Mutating a nanobody against a VapC family toxin

The target is a type II toxin-antitoxin system VapC family toxin from an Alphaproteobacteria bacterium: MRLLVDTHALLWWLTDNPRLSYAAEAAIADPDNDVFVSACIGYEIAYKQRLGRLPALPESLTRRLEREGIGAMPVSLGHALAAAALPGPHRDPWDRIMMAQALAEHCHVVTVDRVFADYNVPVLW

The binder is a nanobody of 122 residues, which starts as: QVQLVESGGGLVQAGGSLRLSCAASGSIFSLSRLGWYRQAPGKQRELVAVINSLGIIEYADSVEGRSTISSDNAKNTVYLQLSSLKPEDTAVYYCNAIWASLADIDAAADYWGQGTQVTVSS

A model of the two together, with the target as the first chain:
């Protein structure tokens, strides 16, 4: 199964936070699954850390993802244009990019957020 | 909730030095930006010195080279050392903190102290 992990689920995974569902934790840990994060959440995390609106991680995000075997999925121009074109009122650009990436790259999104299902994106939680 | 209490203000002669302290209540582990602002009468509140969660420090140009921000995690306290004080440094100095959590990327909140007066006489 191809998984695209959202920002909250990723942070909960990296911090062993019990808010991560048992099903999400088991899916990310399963060696038969290909686990990805979008490059766009790397920007979201790093930018909030620069502003002081998110704490620092104990080690760099890049190094931690490599050690965990989690791939970074680039955002293509095609992903960005498709995200803008998604039919519906949801305004969060990071969510819309991830919706478009999940549809194009045949991923289930690991997220607690119901909005992904409203855009016909497969969700695991 | 975070409560911030400033101390160390007062009257000082020009060319003197002062150390401001800000004691934080509650957990400071989640404080991802700490610092000091000041407001002179009739002026807008302005940044003096801040440190963020990446350890990056920013000083206002007007105090660069004359100020040092530091913290003591054991005492839940952030400090601002001011030296070579000028009458233009006269203001109410406010401690500011941003609380943030890895558990909720959207939940950051700002906290302010009540302020401590610094008066620099010529």
């Amino acid at each position: 199964m191809r998984l695209l992990v959202d920002t909250h689920a990723l942070l909960w995974w990296l911090t062993d936070n019990p808010r991560l569902s048992y099903a999400a934790e088991a899916a990310i840990a399963d060696p038969d699954n290909d686990v990805f994060v979008s490059a766009c959440i790397g920007y979201e995390i790093a930018y909030k850390q620069r502003l002081g609106r998110l704490p620092a991680l104990p080690e760099s995000l890049t190094r931690r993802l490599e050690r965990e075997g989690i791939g970074a999925m680039p955002v293509s121009l095609g992903h960005a244009l498709a995200a803008a074109a998604l039919p519906g009122p949801h305004r969060d650009p990071w969510d819309r990019i991830m919706m478009a990436q999940a549809l194009a790259e045949h991923c289930h999104v690991v997220t607690v957020d119901r909005v992904f299902a409203d855009y016909n994106v497969p969700v695991l939680w | 909730q975070v409560q911030l209490v400033e101390s160390g203000g007062g009257l000082v002669q020009a060319g003197g030095s002062l150390r401001l302290s800000c004691a934080a209540s509650g957990s400071i582990f989640s404080l991802s930006r700490l610092g000091w602002y000041r407001q002179a009468p009739g002026k807008q509140r302005e940044l003096v010195a801040v440190i963020n969660s990446l350890g990056i420090i920013e000083y206002a140009d007007s105090v660069e080279g004359r100020s040092t921000i530091s913290s003591d995690n054991a005492k839940n306290t952030v400090y601002l050392q001011l030296s070579s004080l000028k009458p233009e440094d006269t203001a109410v100095y406010y401690c500011n903190a941003i609380w943030a959590s890895l558990a909720d990327i959207d939940a950051a909140a700002d906290y302010w102290g009540q302020g401590t007066q610094v008066t620099v006489s010529s």

The site on the target takes in helical residues T7, H8, L11, W12, T15, E44 and K48 to L51, along with loop residues N17, R19 and G52 to L57. The nanobody's CDR1 meets target G52, its CDR2 meets Q49, R50 and A56, and its CDR3 reaches across both the helices and the loops. Numbering is sequential along each chain and follows no antibody scheme.

All structures and binding outcomes here come from computation, and none has been measured. Every mutation is in the binder, and each variant is built on and compared with the reference, the best design so far.

What does S101F do to a CDR3 serine that only grazes target L54 and P55? Computed binding goes down sharply. The variant has no reliable pose from which to read contacts, but a plausible reason is that a phenyl ring needs more room than the serine's position offers.

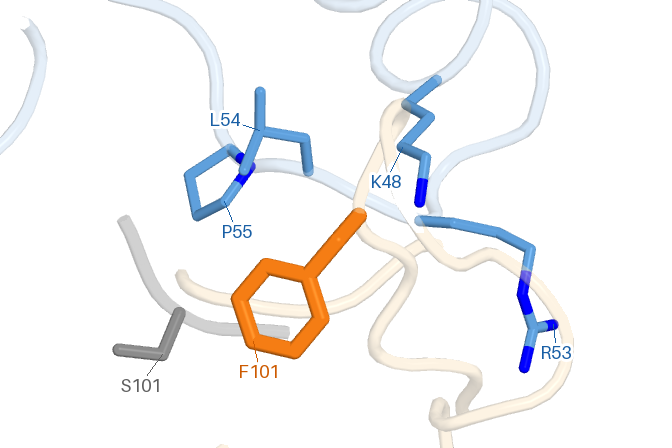
S101F is laid onto the reference pose near target K48, R53, L54 and P55, with the old side chain gray, the new one orange and target residues blue. In every panel, a dashed line is a polar contact in that particular model; the text goes by what most predictions agree on, which may be fewer bonds.

How does S32F+S53W fare? In CDR1, S32 rests on target G52 and hydrogen bonds to its backbone, while in CDR2, S53 brushes target L54, P55 and A56. The pair is predicted to be severely damaging, and the complex cannot be placed with confidence. Either ring might crowd the target loop, and F32 has no hydroxyl to offer, but the two effects cannot be separated.

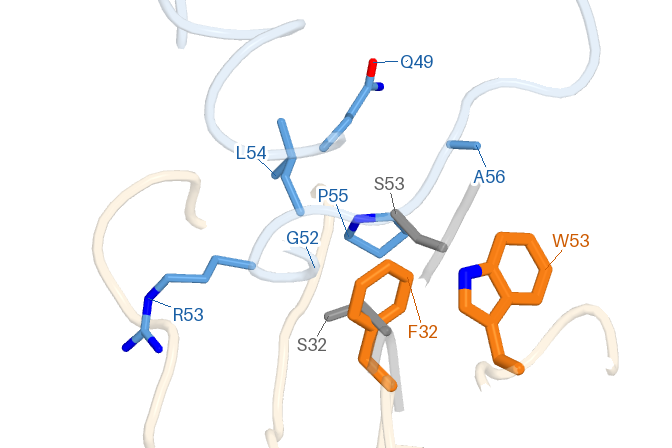
S32F+S53W is shown with target Q49, G52, R53, L54, P55 and A56.

What happens with L102N, where the CDR3 leucine lies against target T15, L54, P55 and L57? Computed binding drops steeply, leaving no dependable pose. Asparagine is close to leucine in size, so its polar amide is probably a poor match for this largely hydrophobic patch.

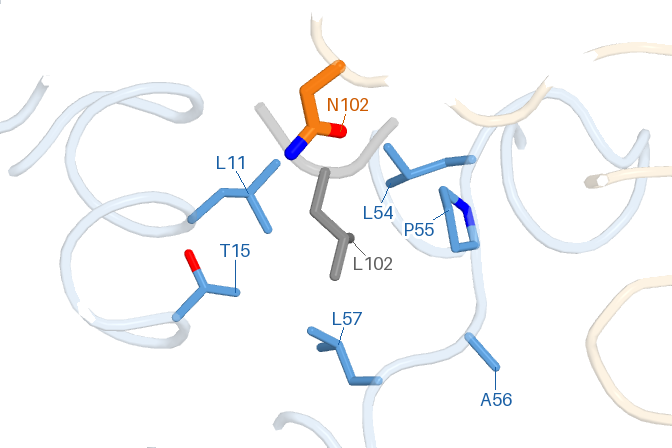
L102N is laid onto the reference pose among target L11, T15, L54, P55, A56 and L57.

How does S101W compare with the serine and its light touch on target L54 and P55? It is predicted to be strongly damaging, with no trustworthy arrangement of the complex. As with phenylalanine, bulk is the likely difficulty.

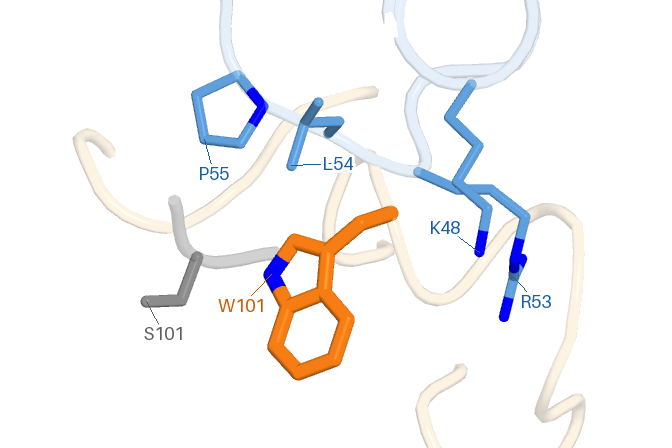
S101W is laid onto the reference pose beside target K48, R53, L54 and P55.

What about A108K, at a CDR3 alanine that leans on target R53 and hydrogen bonds to it through the binder backbone? Computed binding falls a long way. No pose is reliable, but lysine would presumably bring a long, positive side chain next to an arginine that repels it.

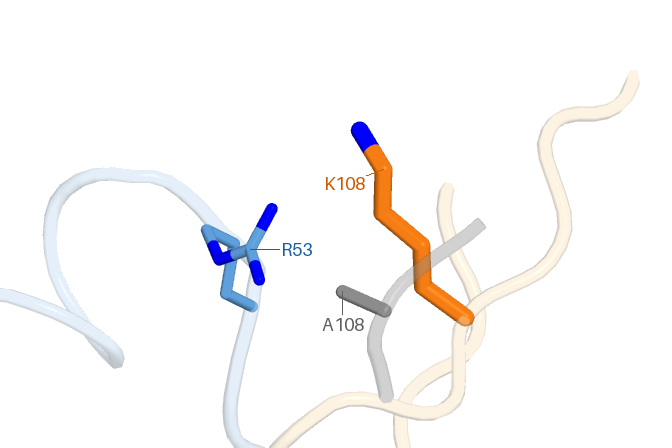
A108K is shown beside target R53.

What follows from L31F, at a CDR1 leucine with no lasting target contact? The mutation is predicted to be tolerated, with about the same result as the reference, and it is not carried forward. Phenylalanine makes no steady contact either, which suggests that the position lies outside the interface.

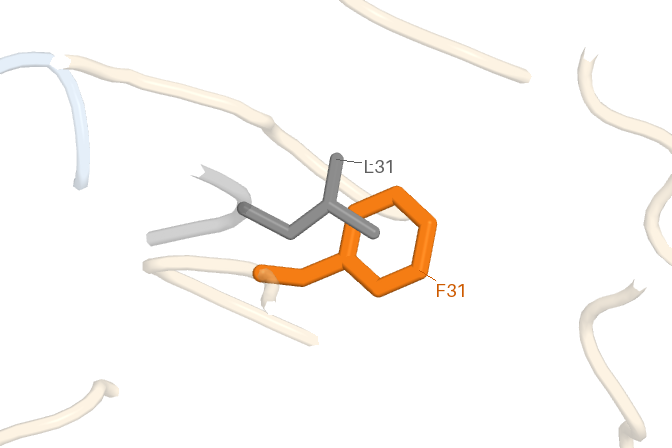
L31F is shown with no target residue near enough to draw.

How does the design respond to A100Y, where a CDR3 alanine nestles against target R53, L54 and P55? Computed binding goes far down, and the pose becomes uncertain. The methyl group may fill a shallow space that cannot hold a tyrosine ring.

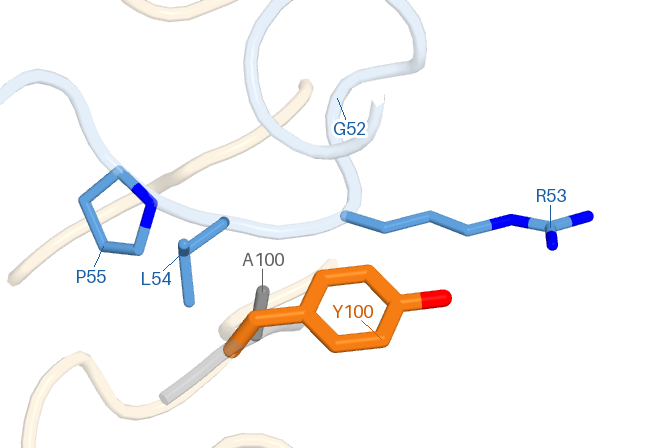
A100Y is shown with target G52, R53, L54 and P55.

What does A109D do at a CDR3 alanine that just skims target R53? Computed binding stays about level, and the reference is unchanged. Although an aspartate could pair with arginine, D109 forms no persistent target contact, perhaps because it is poorly oriented for one.

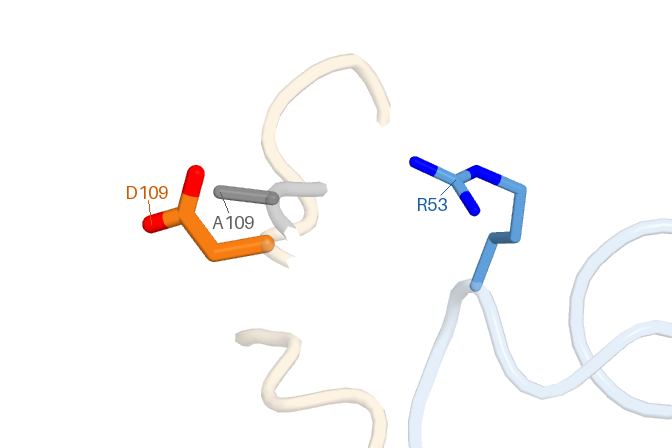
A109D is shown with target R53.

What comes of D110L, which replaces a CDR3 aspartate salt-bridged to target R53? It is predicted to be highly damaging, and no convincing pose emerges. Losing the negative charge near that arginine is a likely cause.

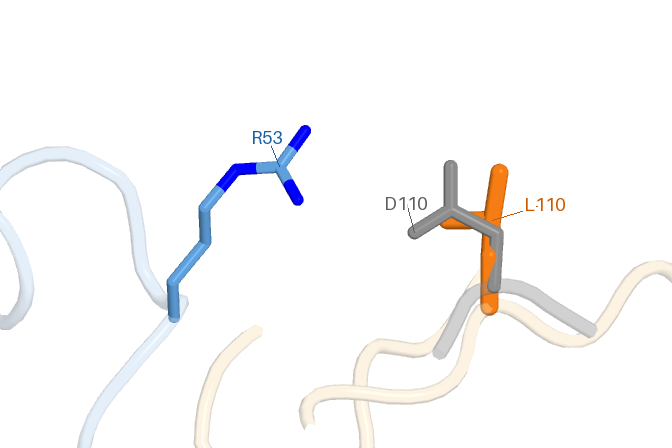
D110L is shown with target R53.

How does I98N turn out, given that this CDR3 isoleucine only brushes target L51, G52 and R53? Computed binding goes down greatly, with no secure placement of the binder. Such faint contacts do not explain the loss, though isoleucine might help to support the shape of CDR3.

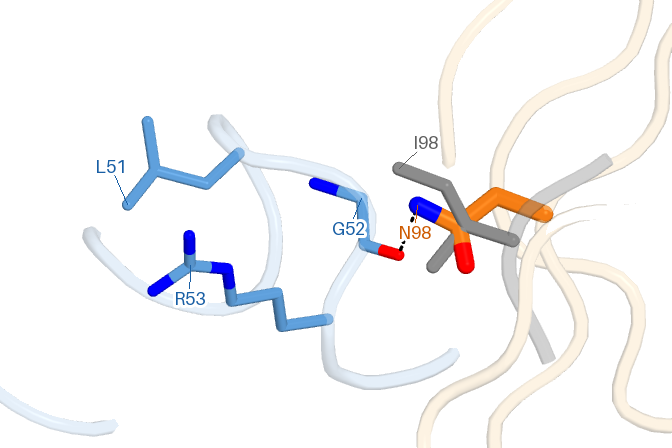
I98N is shown with target L51, G52 and R53.

What if the aspartate paired with target R53 becomes an amide, in D110N? This is predicted to be very damaging, and the pose is again unreliable. Asparagine keeps nearly the same shape but is neutral, which points to charge as the useful property here.

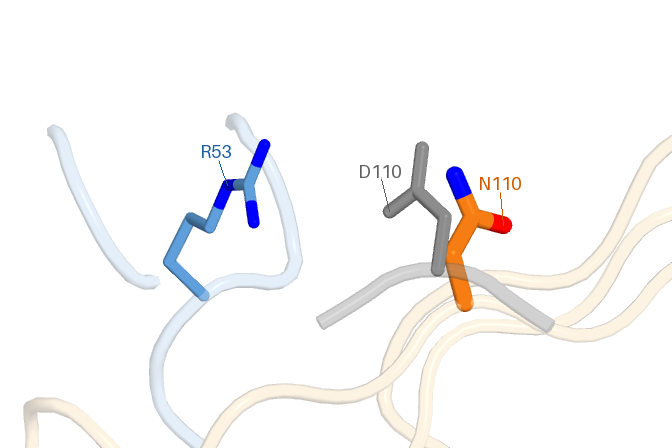
D110N is shown with target R53.

What does L102F do in place of the leucine resting on target T15, L54, P55 and L57? Computed binding goes up, and this variant becomes the reference. F102 keeps those partners, reaches target L11 and makes a backbone hydrogen bond to target W12. Elsewhere, binder N52 loses its hydrogen bond to the target R50 backbone, binder L54 leaves target Q49, and binder A103 loses its backbone bond to target R19. Fuller coverage of the hydrophobic patch seems to outweigh these losses, a reading that also fits the result with polar asparagine.

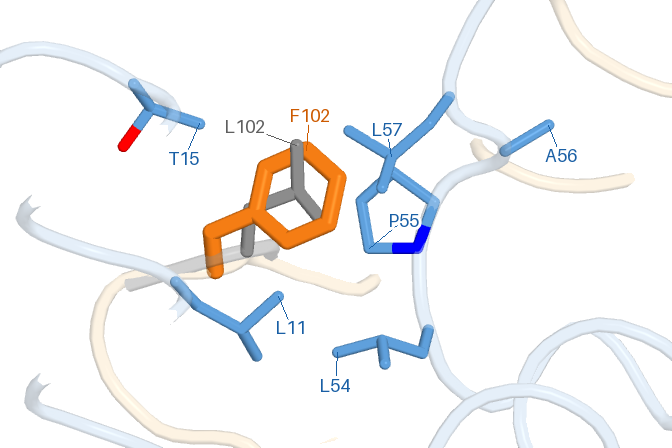
L102F is shown among target L11, T15, L54, P55, A56 and L57.

With F102 in place, what happens when D110S replaces the aspartate that bridges to target R53? Computed binding goes down. S110 has no steady target contact, and binder A108 loses its backbone bond to R53. Binder N52 and S53 gain hydrogen bonds to the backbones of target R50 and L54, respectively, and S53 settles on target P55, but these gains apparently do not make up for the missing charge.

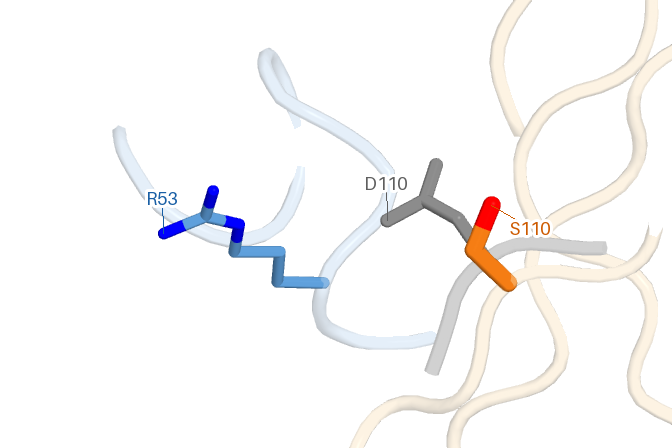
D110S is shown with target R53.

And what of D110E, which lengthens that same partner of target R53? It is predicted to be tolerated, roughly matching the reference, which keeps D110. E110 holds no steady target contact and binder A108 loses its backbone bond to R53, while binder N52 and L54 regain their contacts with target R50 and Q49. Since serine and glutamate both lose the salt bridge, a negative charge in the vicinity may matter more than a fixed pairing.

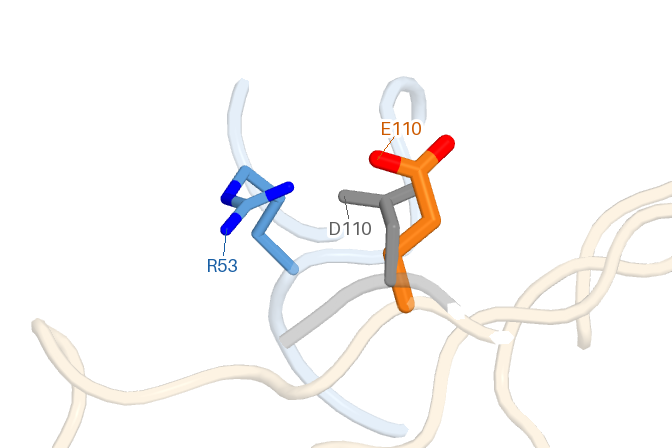
D110E is shown with target R53.

How does S101L fare at the serine that lightly touches target L54 and P55? Computed binding plunges, and no pose can be trusted. Leucine, phenylalanine and tryptophan are all larger than serine and all lack its hydroxyl, so either crowding or a disturbed CDR3 shape could account for their results.

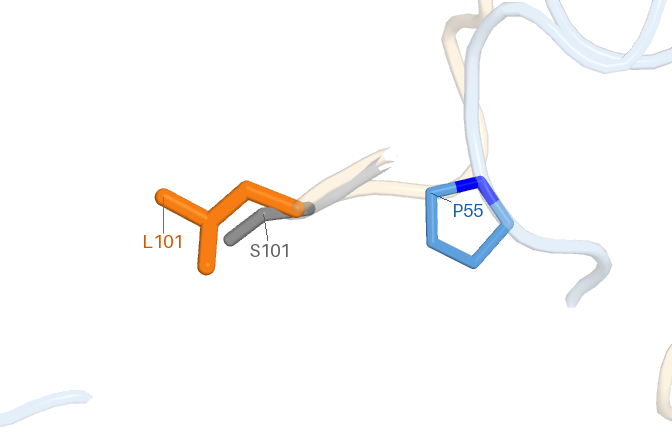
S101L is laid onto the reference pose beside target P55.

What does S32T+A103N bring? Binder S32 hydrogen bonds to the backbone of target G52, while A103 in CDR3 touches target R19 and bonds through its own backbone to target W12. The pair is predicted to be advantageous, and both mutations join the reference. T32 keeps the G52 bond and rests against target G52 and P55. N103 gives up the W12 bond, stays against R19 and hydrogen bonds to target N17 and R19. Threonine's extra methyl may improve the fit, and the amide may suit this polar edge of the site, but neither mutation can be credited alone.

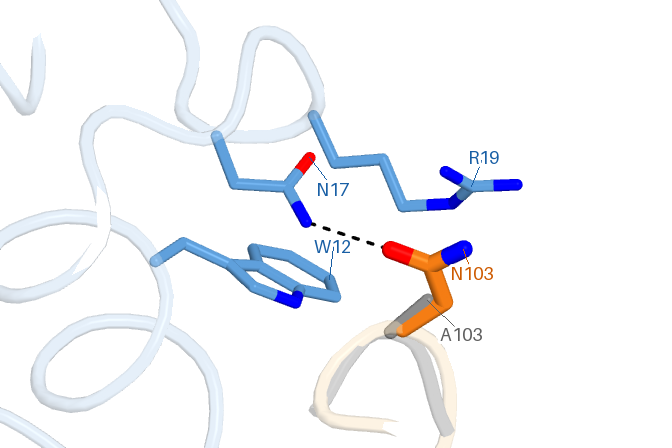
A103N is shown with target W12, N17 and R19.

What happens with R33G, at a CDR1 arginine that now only grazes target L51 and G52? Computed binding rises, making this variant the reference. G33 just brushes G52, binder N52 comes to rest on target R50, and binder A100 loses its packing against target L54. These small shifts do not clearly explain the gain. Removing a long, positive side chain may help near a surface that carries target K48, R50 and R53.

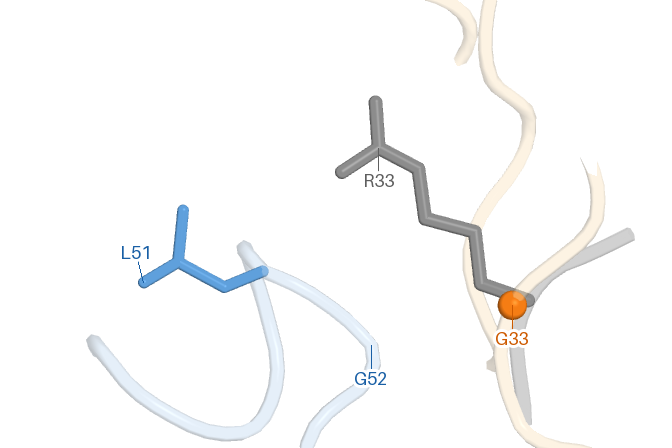
R33G is shown with target L51 and G52.

The best design overall carries S32T+R33G+L102F+A103N: QVQLVESGGGLVQAGGSLRLSCAASGSIFSLTGLGWYRQAPGKQRELVAVINSLGIIEYADSVEGRSTISSDNAKNTVYLQLSSLKPEDTAVYYCNAIWASFNDIDAAADYWGQGTQVTVSS

Its computed binding is far above that of the starting design, and its predicted interface is moderately confident.

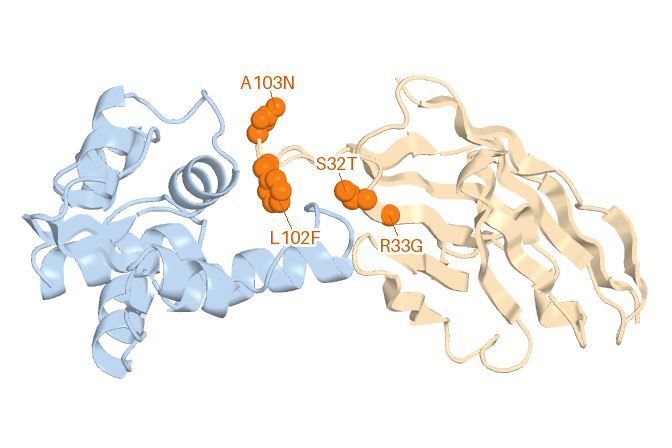
The whole final complex shows the target in pale blue and the binder in pale orange, with side chains that differ from the start as orange spheres.

The predictions favor a binder whose CDR3 covers the target's hydrophobic surface and offers acidic groups to its basic residues. At binder position 102 they prefer phenylalanine, lying against target L11, T15, L54, P55 and L57. At 110 they prefer a negative charge near target R53, with aspartate making the salt bridge and glutamate tolerated. Binder I98, A100 and A108 also lie against R53. In the final model, binder I105 rests on target T7, H8 and L54, binder D106 pairs with target K48 despite the nearby like charge of E44, and binder E58 pairs with target R50, although no variant tests these positions.

Around that core, the predictions favor modest side chains: threonine at binder 32 against target G52 together with asparagine at 103 facing target N17 and R19, glycine at 33, and serine at 101. They argue against bulky residues at binder 100 or 101, paired aromatic rings at 32 and 53, asparagine at 98 or 102, lysine at 108 and a neutral residue at 110.